Biochemist: How does a nanobody grip exposed beta strands where greasy side chains lie among charged ones? That is the problem on this autotransporter-associated beta strand repeat-containing protein from Pseudomonas sp. 5P_5.1_Bac1.

The target is: WGADTNWTNSTGKNANDWSGGQFAVFGGQGGTVTIDGQRTFSGIQFLSNGYQLVGTAGTLEAVNAADGSLASLRVAGNTSALIAAQLVGSGGIEKLDGGTLVLSGANTYSGGTLVSGGTLIGNTTSLQGDIVDNADLIFQQDVNGTFSGNLSGTGSAYKRGAGTLLFTGDHSFSGDFLI

The starting nanobody is: QVQLVESGGGLVQAGDSLRLSCAASGRTFSKYSMGWFRQALGKEREFVAVIGRSGRYAYYTDSVKGRFTISRDNAKNTVYLQMNSLKPEDTAVYYCARFHKGVLGRYYDPEKYDYWGQGTQVTVSS

Co-folded model of the target and the binder:
Amino acid sequence: WGADTNWTNSTGKNANDWSGGQFAVFGGQGGTVTIDGQRTFSGIQFLSNGYQLVGTAGTLEAVNAADGSLASLRVAGNTSALIAAQLVGSGGIEKLDGGTLVLSGANTYSGGTLVSGGTLIGNTTSLQGDIVDNADLIFQQDVNGTFSGNLSGTGSAYKRGAGTLLFTGDHSFSGDFLI
Amino acid sequence: QVQLVESGGGLVQAGDSLRLSCAASGRTFSKYSMGWFRQALGKEREFVAVIGRSGRYAYYTDSVKGRFTISRDNAKNTVYLQMNSLKPEDTAVYYCARFHKGVLGRYYDPEKYDYWGQGTQVTVSS
Repeated sequence: WGADTNWTNSTGKNANDWSGGQFAVFGGQGGTVTIDGQRTFSGIQFLSNGYQLVGTAGTLEAVNAADGSLASLRVAGNTSALIAAQLVGSGGIEKLDGGTLVLSGANTYSGGTLVSGGTLIGNTTSLQGDIVDNADLIFQQDVNGTFSGNLSGTGSAYKRGAGTLLFTGDHSFSGDFLI
Repeated sequence: QVQLVESGGGLVQAGDSLRLSCAASGRTFSKYSMGWFRQALGKEREFVAVIGRSGRYAYYTDSVKGRFTISRDNAKNTVYLQMNSLKPEDTAVYYCARFHKGVLGRYYDPEKYDYWGQGTQVTVSS
């Protein structure tokens, strides 16, 4: 059941189709959306609580917007969303708005991660590349993991879970990291 | 240049509750994680709780989990410690502290905090 998906252009307005580098808007009742095949995006917006994007064989490819900005992942305040589908591609992601985004896929995107608002939750297999954290970032480590990217920004970062988090990248972070 | 002033301590009986407040001066309160430590007579200062800058996430020492709640109000430049089900072992001077910005560090390490209040006494009689 994934029929409630709306797509928009880079301004966040609804669009009639999804072309590579456009925004998808999830404004329905929430629930599980199955990603089959390969889908590119420059933006995903969750307006309603409880969306889960899953992919047993499908992938989501992050592509920077035409102006060079990272692909947008927006989660409305007081809501949460899960992306368990694998995020791939040479683009990066920017977490925006006041809600909570959980990334649980075995991701391989290479353009880095920017946390601009709310909370981004991931682990060492789902968070890729250098991270600029200007809001709340949680490493949920239920198993041991190593993060080799650099961490910078002015926000707070947190480690949760019973697993060990080993940092091997450079740290120029001017915010708080509570381990 | 930052002052932290604790209040709300006192003498209570085991099982009672207290709420501590820590008022911070200055314009940068919302840019820092804030913590509570305590020091019993003849003991080293020990970590109690810390709250992130947004107020959404916190850590606690094991002996207070489920009984104490840290919170903050960034509009009032204040951090709180709600202490429920108090035990004689909770008797200590309680200190508010500010986590050092720009440091990757363990939240329970007092050397990672750059400003400290003067403390407020909490005494729990049995």

Structural biologist: Every structure and every change in binding here is computed, not measured. Numbering runs sequentially along each chain, without an antibody scheme. The binder's CDR2 lies over target Asp136 and Tyr158, while CDR3 covers target Asp176 to Ile179.

Biochemist: Suppose we mutate binder tyrosine 57 to histidine, in CDR2. Is it a poorer binder?

Structural biologist: No, it is predicted to be better, and becomes the incumbent. Both rings hydrogen-bond to target Thr119 and rest against Asp136, Ile138 and Tyr158. The smaller ring may let the loop settle, since the binder's Ala58 backbone gains a hydrogen bond to target Arg160.

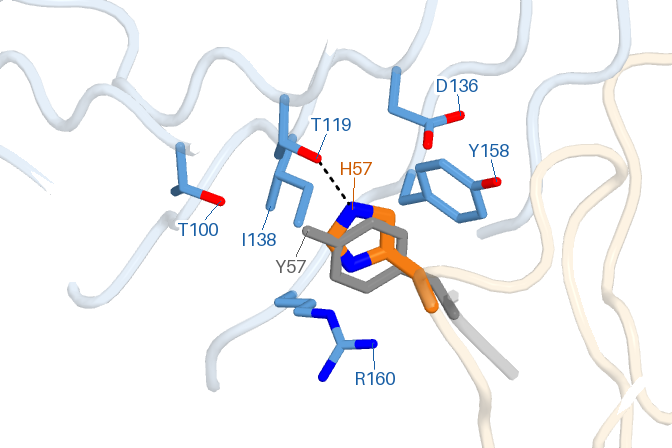
Tyrosine 57 to histidine near target Thr119, Tyr158 and Arg160, with the old side chain gray, the new one orange and target residues blue. Dashes in these pictures mark polar contacts in a single prediction; only those that persist from model to model count as bonds in the text.

Biochemist: Does leucine 104 to arginine, in CDR3, loosen the hold?

Structural biologist: No, the modelled hold is firmer, and we keep it. Leucine lies against target Phe177 and Ile179. Arginine preserves those contacts, reaches Phe167 and hydrogen-bonds to His171, so it seems to offer both a greasy stem and a polar tip.

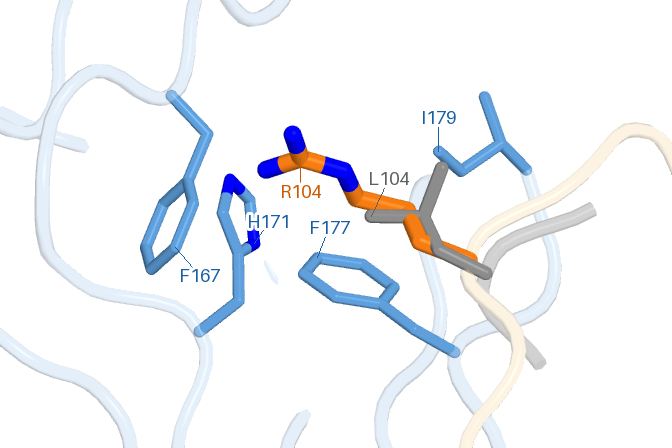
Leucine 104 to arginine beside target Phe167, His171, Phe177 and Ile179.

Biochemist: Does histidine 57 to aspartate raise, lower or preserve binding?

Structural biologist: It lowers predicted binding sharply. In the incumbent, histidine hydrogen-bonds to target Thr119 and Arg160. The mutant has no reliable placement, so I can only infer that losing the ring and putting negative charge near target Asp136 is costly.

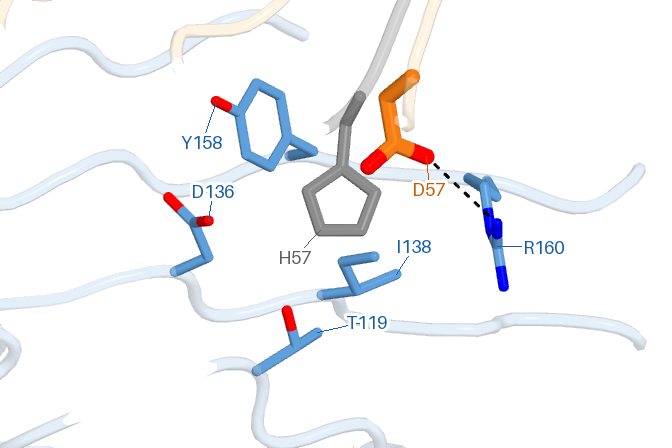
Histidine 57 to aspartate near target Thr119, Asp136 and Arg160.

Biochemist: Does valine 50 to threonine, in CDR2, make the association less stable?

Structural biologist: No, computed stability is about the same, so valine stays. The more polar threonine only grazes target Leu178, which valine leans on. Binder Arg104 leaves target Phe167, but binder Tyr59 gains a hydrogen bond to the Leu178 backbone, perhaps compensating.

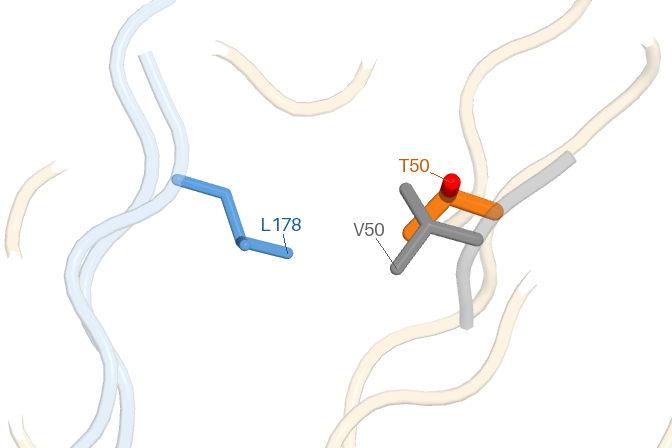
Valine 50 to threonine beside target Leu178.

Biochemist: Suppose we now revert histidine 57 to tyrosine. Is that a poorer binder?

Structural biologist: Yes, far poorer in the prediction. Tyrosine keeps the packing and the bond to target Thr119 but lacks histidine's bond to Arg160. That may contribute, though with binder Arg56 and Arg104 each gaining contact, it hardly explains so large a drop.

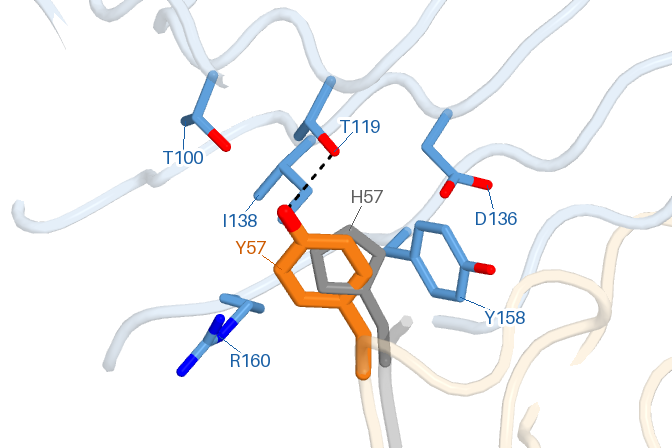
Histidine 57 to tyrosine near target Thr119, Tyr158 and Arg160.

Biochemist: Does phenylalanine 99 to isoleucine, in CDR3, reduce the grip?

Structural biologist: Yes, the expected grip is weaker. The ring covers target Asp176 and Leu178, which isoleucine scarcely reaches. Binder Val103 gains contact with Asp176, but binder Ser33, in CDR1, loses its backbone bond there, and Arg104 slips off target Phe167 and Phe177.

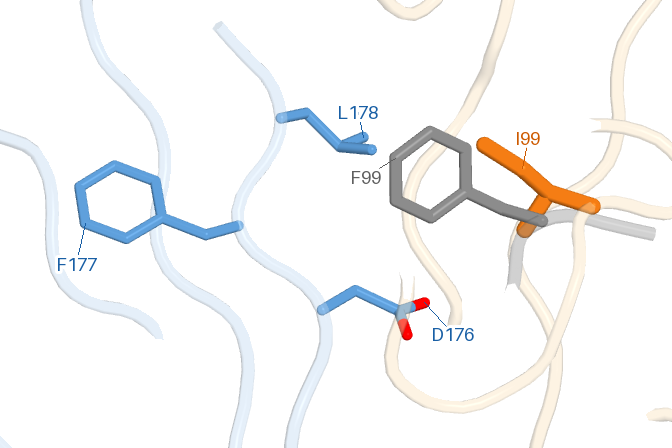
Phenylalanine 99 to isoleucine near target Asp176 and Leu178.

Biochemist: Which way does binding go with valine 50 to isoleucine plus tyrosine 107 to isoleucine, in CDR3?

Structural biologist: Far down, by prediction. Position 50 still meets target Leu178. So does 107, but it loses both its packing and its backbone hydrogen bond with target Ile179. I suspect that loss, although the two mutations aren't separated.

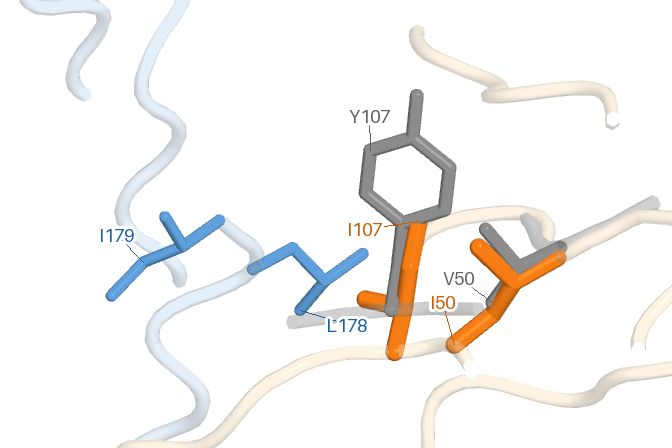
Valine 50 to isoleucine and tyrosine 107 to isoleucine beside target Leu178 and Ile179.

Biochemist: Does phenylalanine 99 to leucine destabilize the complex?

Structural biologist: Yes, the modelled complex is much less stable. Leucine also falls short of target Asp176 and Leu178. Despite new hydrogen bonds elsewhere, binder Ser33 again loses its backbone bond, and binder Arg56 loses its salt bridge to target Asp136. Hydrophobicity alone apparently cannot replace the ring.

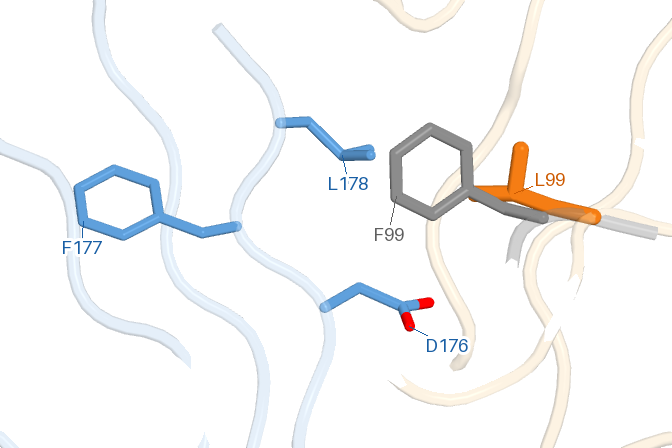
Phenylalanine 99 to leucine near target Asp176 and Leu178.

Biochemist: Suppose CDR3 carries lysine 101 to alanine. Does binding suffer?

Structural biologist: No, it is predicted to be about as good, and the incumbent stands. Lysine only brushes target Ser174 and Asp176, and alanine brushes Asp176, so there is probably little to lose.

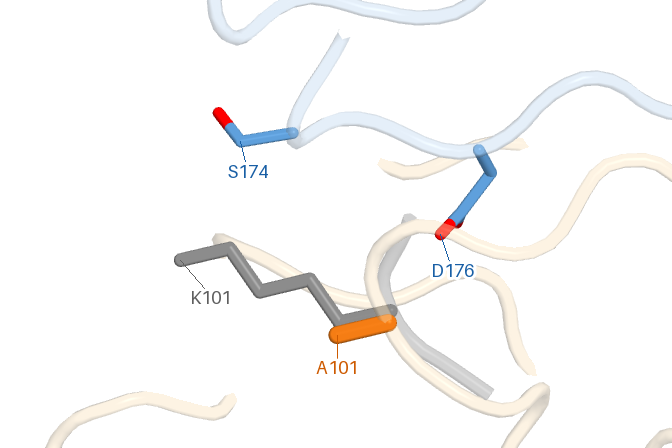
Lysine 101 to alanine near target Ser174 and Asp176.

Biochemist: Do arginine 53 to serine and tyrosine 59 to phenylalanine, both in CDR2, weaken the hold?

Structural biologist: No, the computed hold is firmer, and this is the new incumbent. Serine keeps arginine's hydrogen bond to target Ser156 but drops the one to the Thr154 backbone. Phenylalanine still sits against target Tyr158, Arg160 and Leu178, without tyrosine's bond to the Lys159 backbone. Losing bonds doesn't explain a gain, and neither mutation can be credited alone.

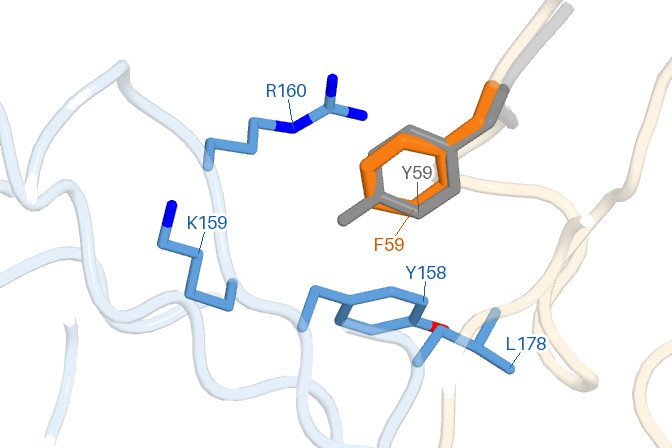
Tyrosine 59 to phenylalanine near target Tyr158, Lys159, Arg160 and Leu178.

Biochemist: Tell me whether tyrosine 107 to glycine raises, lowers or preserves binding.

Structural biologist: It lowers expected binding greatly. Without the ring, contact with target Leu178 and Ile179 nearly vanishes, along with the backbone bond to Ile179. The side chain plausibly holds the backbone in place for that pairing.

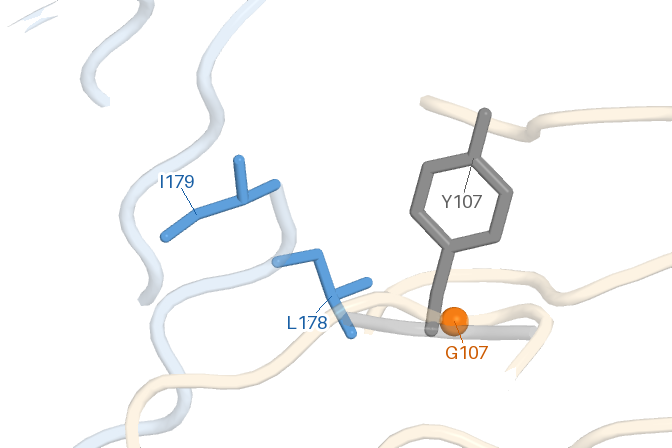
Tyrosine 107 to glycine beside target Leu178 and Ile179.

Biochemist: Is the association less stable with arginine 56 to aspartate, in CDR2, plus tyrosine 107 to serine?

Structural biologist: Yes, far less in the prediction, with no trustworthy binding geometry. Arginine normally touches target Gly118 and pairs with Asp136, which aspartate would probably repel. Serine also removes the ring from target Leu178 and Ile179, so either mutation could be responsible.

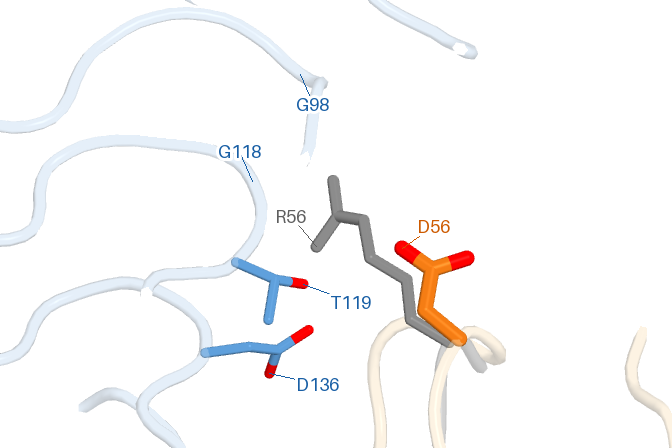
Arginine 56 to aspartate near target Gly118 and Asp136.

Biochemist: Suppose we revert arginine 104 to leucine. Is the binder poorer?

Structural biologist: Yes, it is predicted to be poorer. In this background both residues simply rest on target Phe177 and Ile179, so direct contacts don't explain it. The loop may shift: binder Gly102 trades its hydrogen bond with target Asp176 for one with the Gly175 backbone.

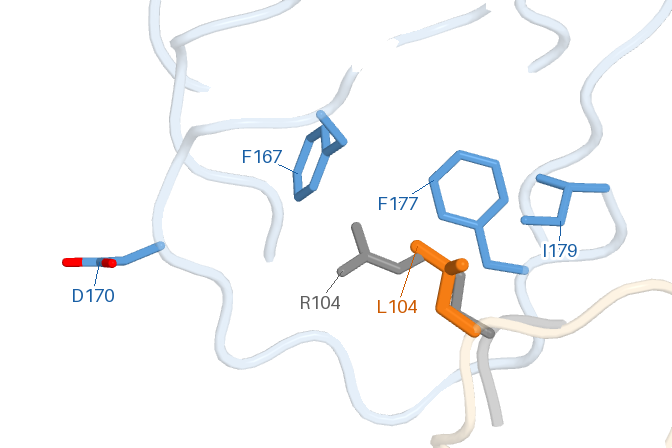
Arginine 104 to leucine near target Phe177 and Ile179.

Biochemist: Does histidine 100 to arginine, in CDR3, reduce the hold?

Structural biologist: No, the modelled hold is essentially unaffected, so histidine stays. Both hardly reach target Asp176, and no salt bridge forms.

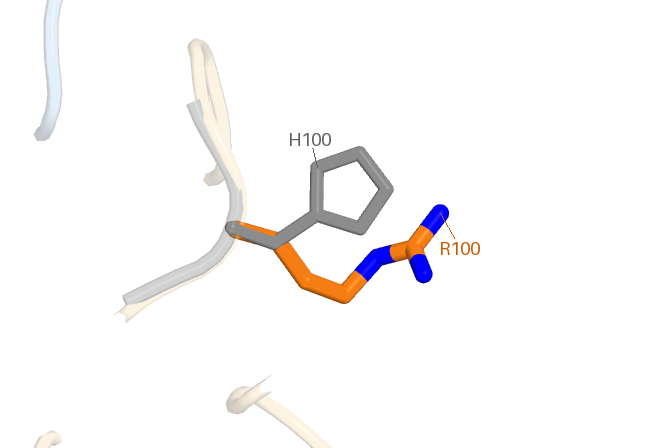
Histidine 100 to arginine, with no target residue close enough to draw.

Biochemist: Does phenylalanine 99 to tryptophan raise, lower or preserve binding?

Structural biologist: It raises predicted binding, and we keep it. Tryptophan covers target Asp176 and Leu178 as phenylalanine does, while binder Ser33 loses touch with Leu178. The broader ring may fill that space better, consistent with isoleucine and leucine falling short.

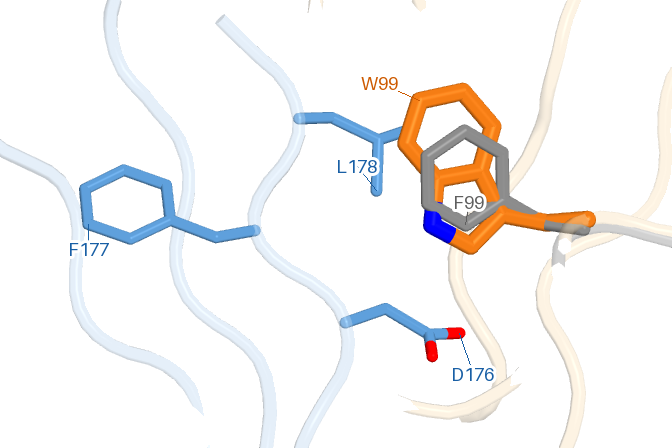
Phenylalanine 99 to tryptophan near target Asp176 and Leu178.

Biochemist: Which design is best overall?

Structural biologist: That one, carrying Ser53, His57, Phe59, Trp99 and Arg104. It is predicted to bind far better than the start, with a confidently modelled interface.

Its sequence is: QVQLVESGGGLVQAGDSLRLSCAASGRTFSKYSMGWFRQALGKEREFVAVIGSSGRHAFYTDSVKGRFTISRDNAKNTVYLQMNSLKPEDTAVYYCARWHKGVRGRYYDPEKYDYWGQGTQVTVSS

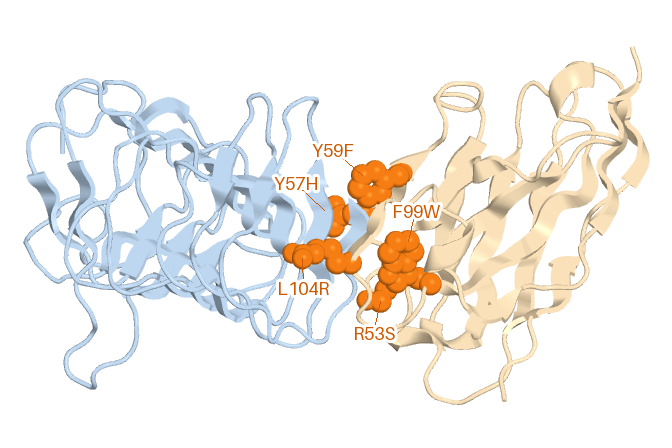
The final complex, with the target pale blue, the binder pale orange and side chains that differ from the start as orange spheres.

Biochemist: So what does this target want from a binder?

Structural biologist: In CDR3, the predictions favor a broad aromatic at 99 over target Asp176 and Leu178, arginine at 104 along Phe177 and Ile179, and tyrosine at 107 against Leu178 and Ile179. The loop's backbone pairs with that strand, while binder Ser33 hydrogen-bonds to Asp176.

In CDR2, they favor histidine at 57 near target Thr119 and Arg160, and Ser53 with Phe59 as a pair. Binder Ser54 and Arg56 engage target Asp136, though neither is tested alone. Binder positions 50, 100 and 101 tolerate the single mutations tried. The predictions argue against aliphatic residues at 99, leucine at 104, tyrosine at 57, losing the ring at 107 and, probably, negative charge facing target Asp136.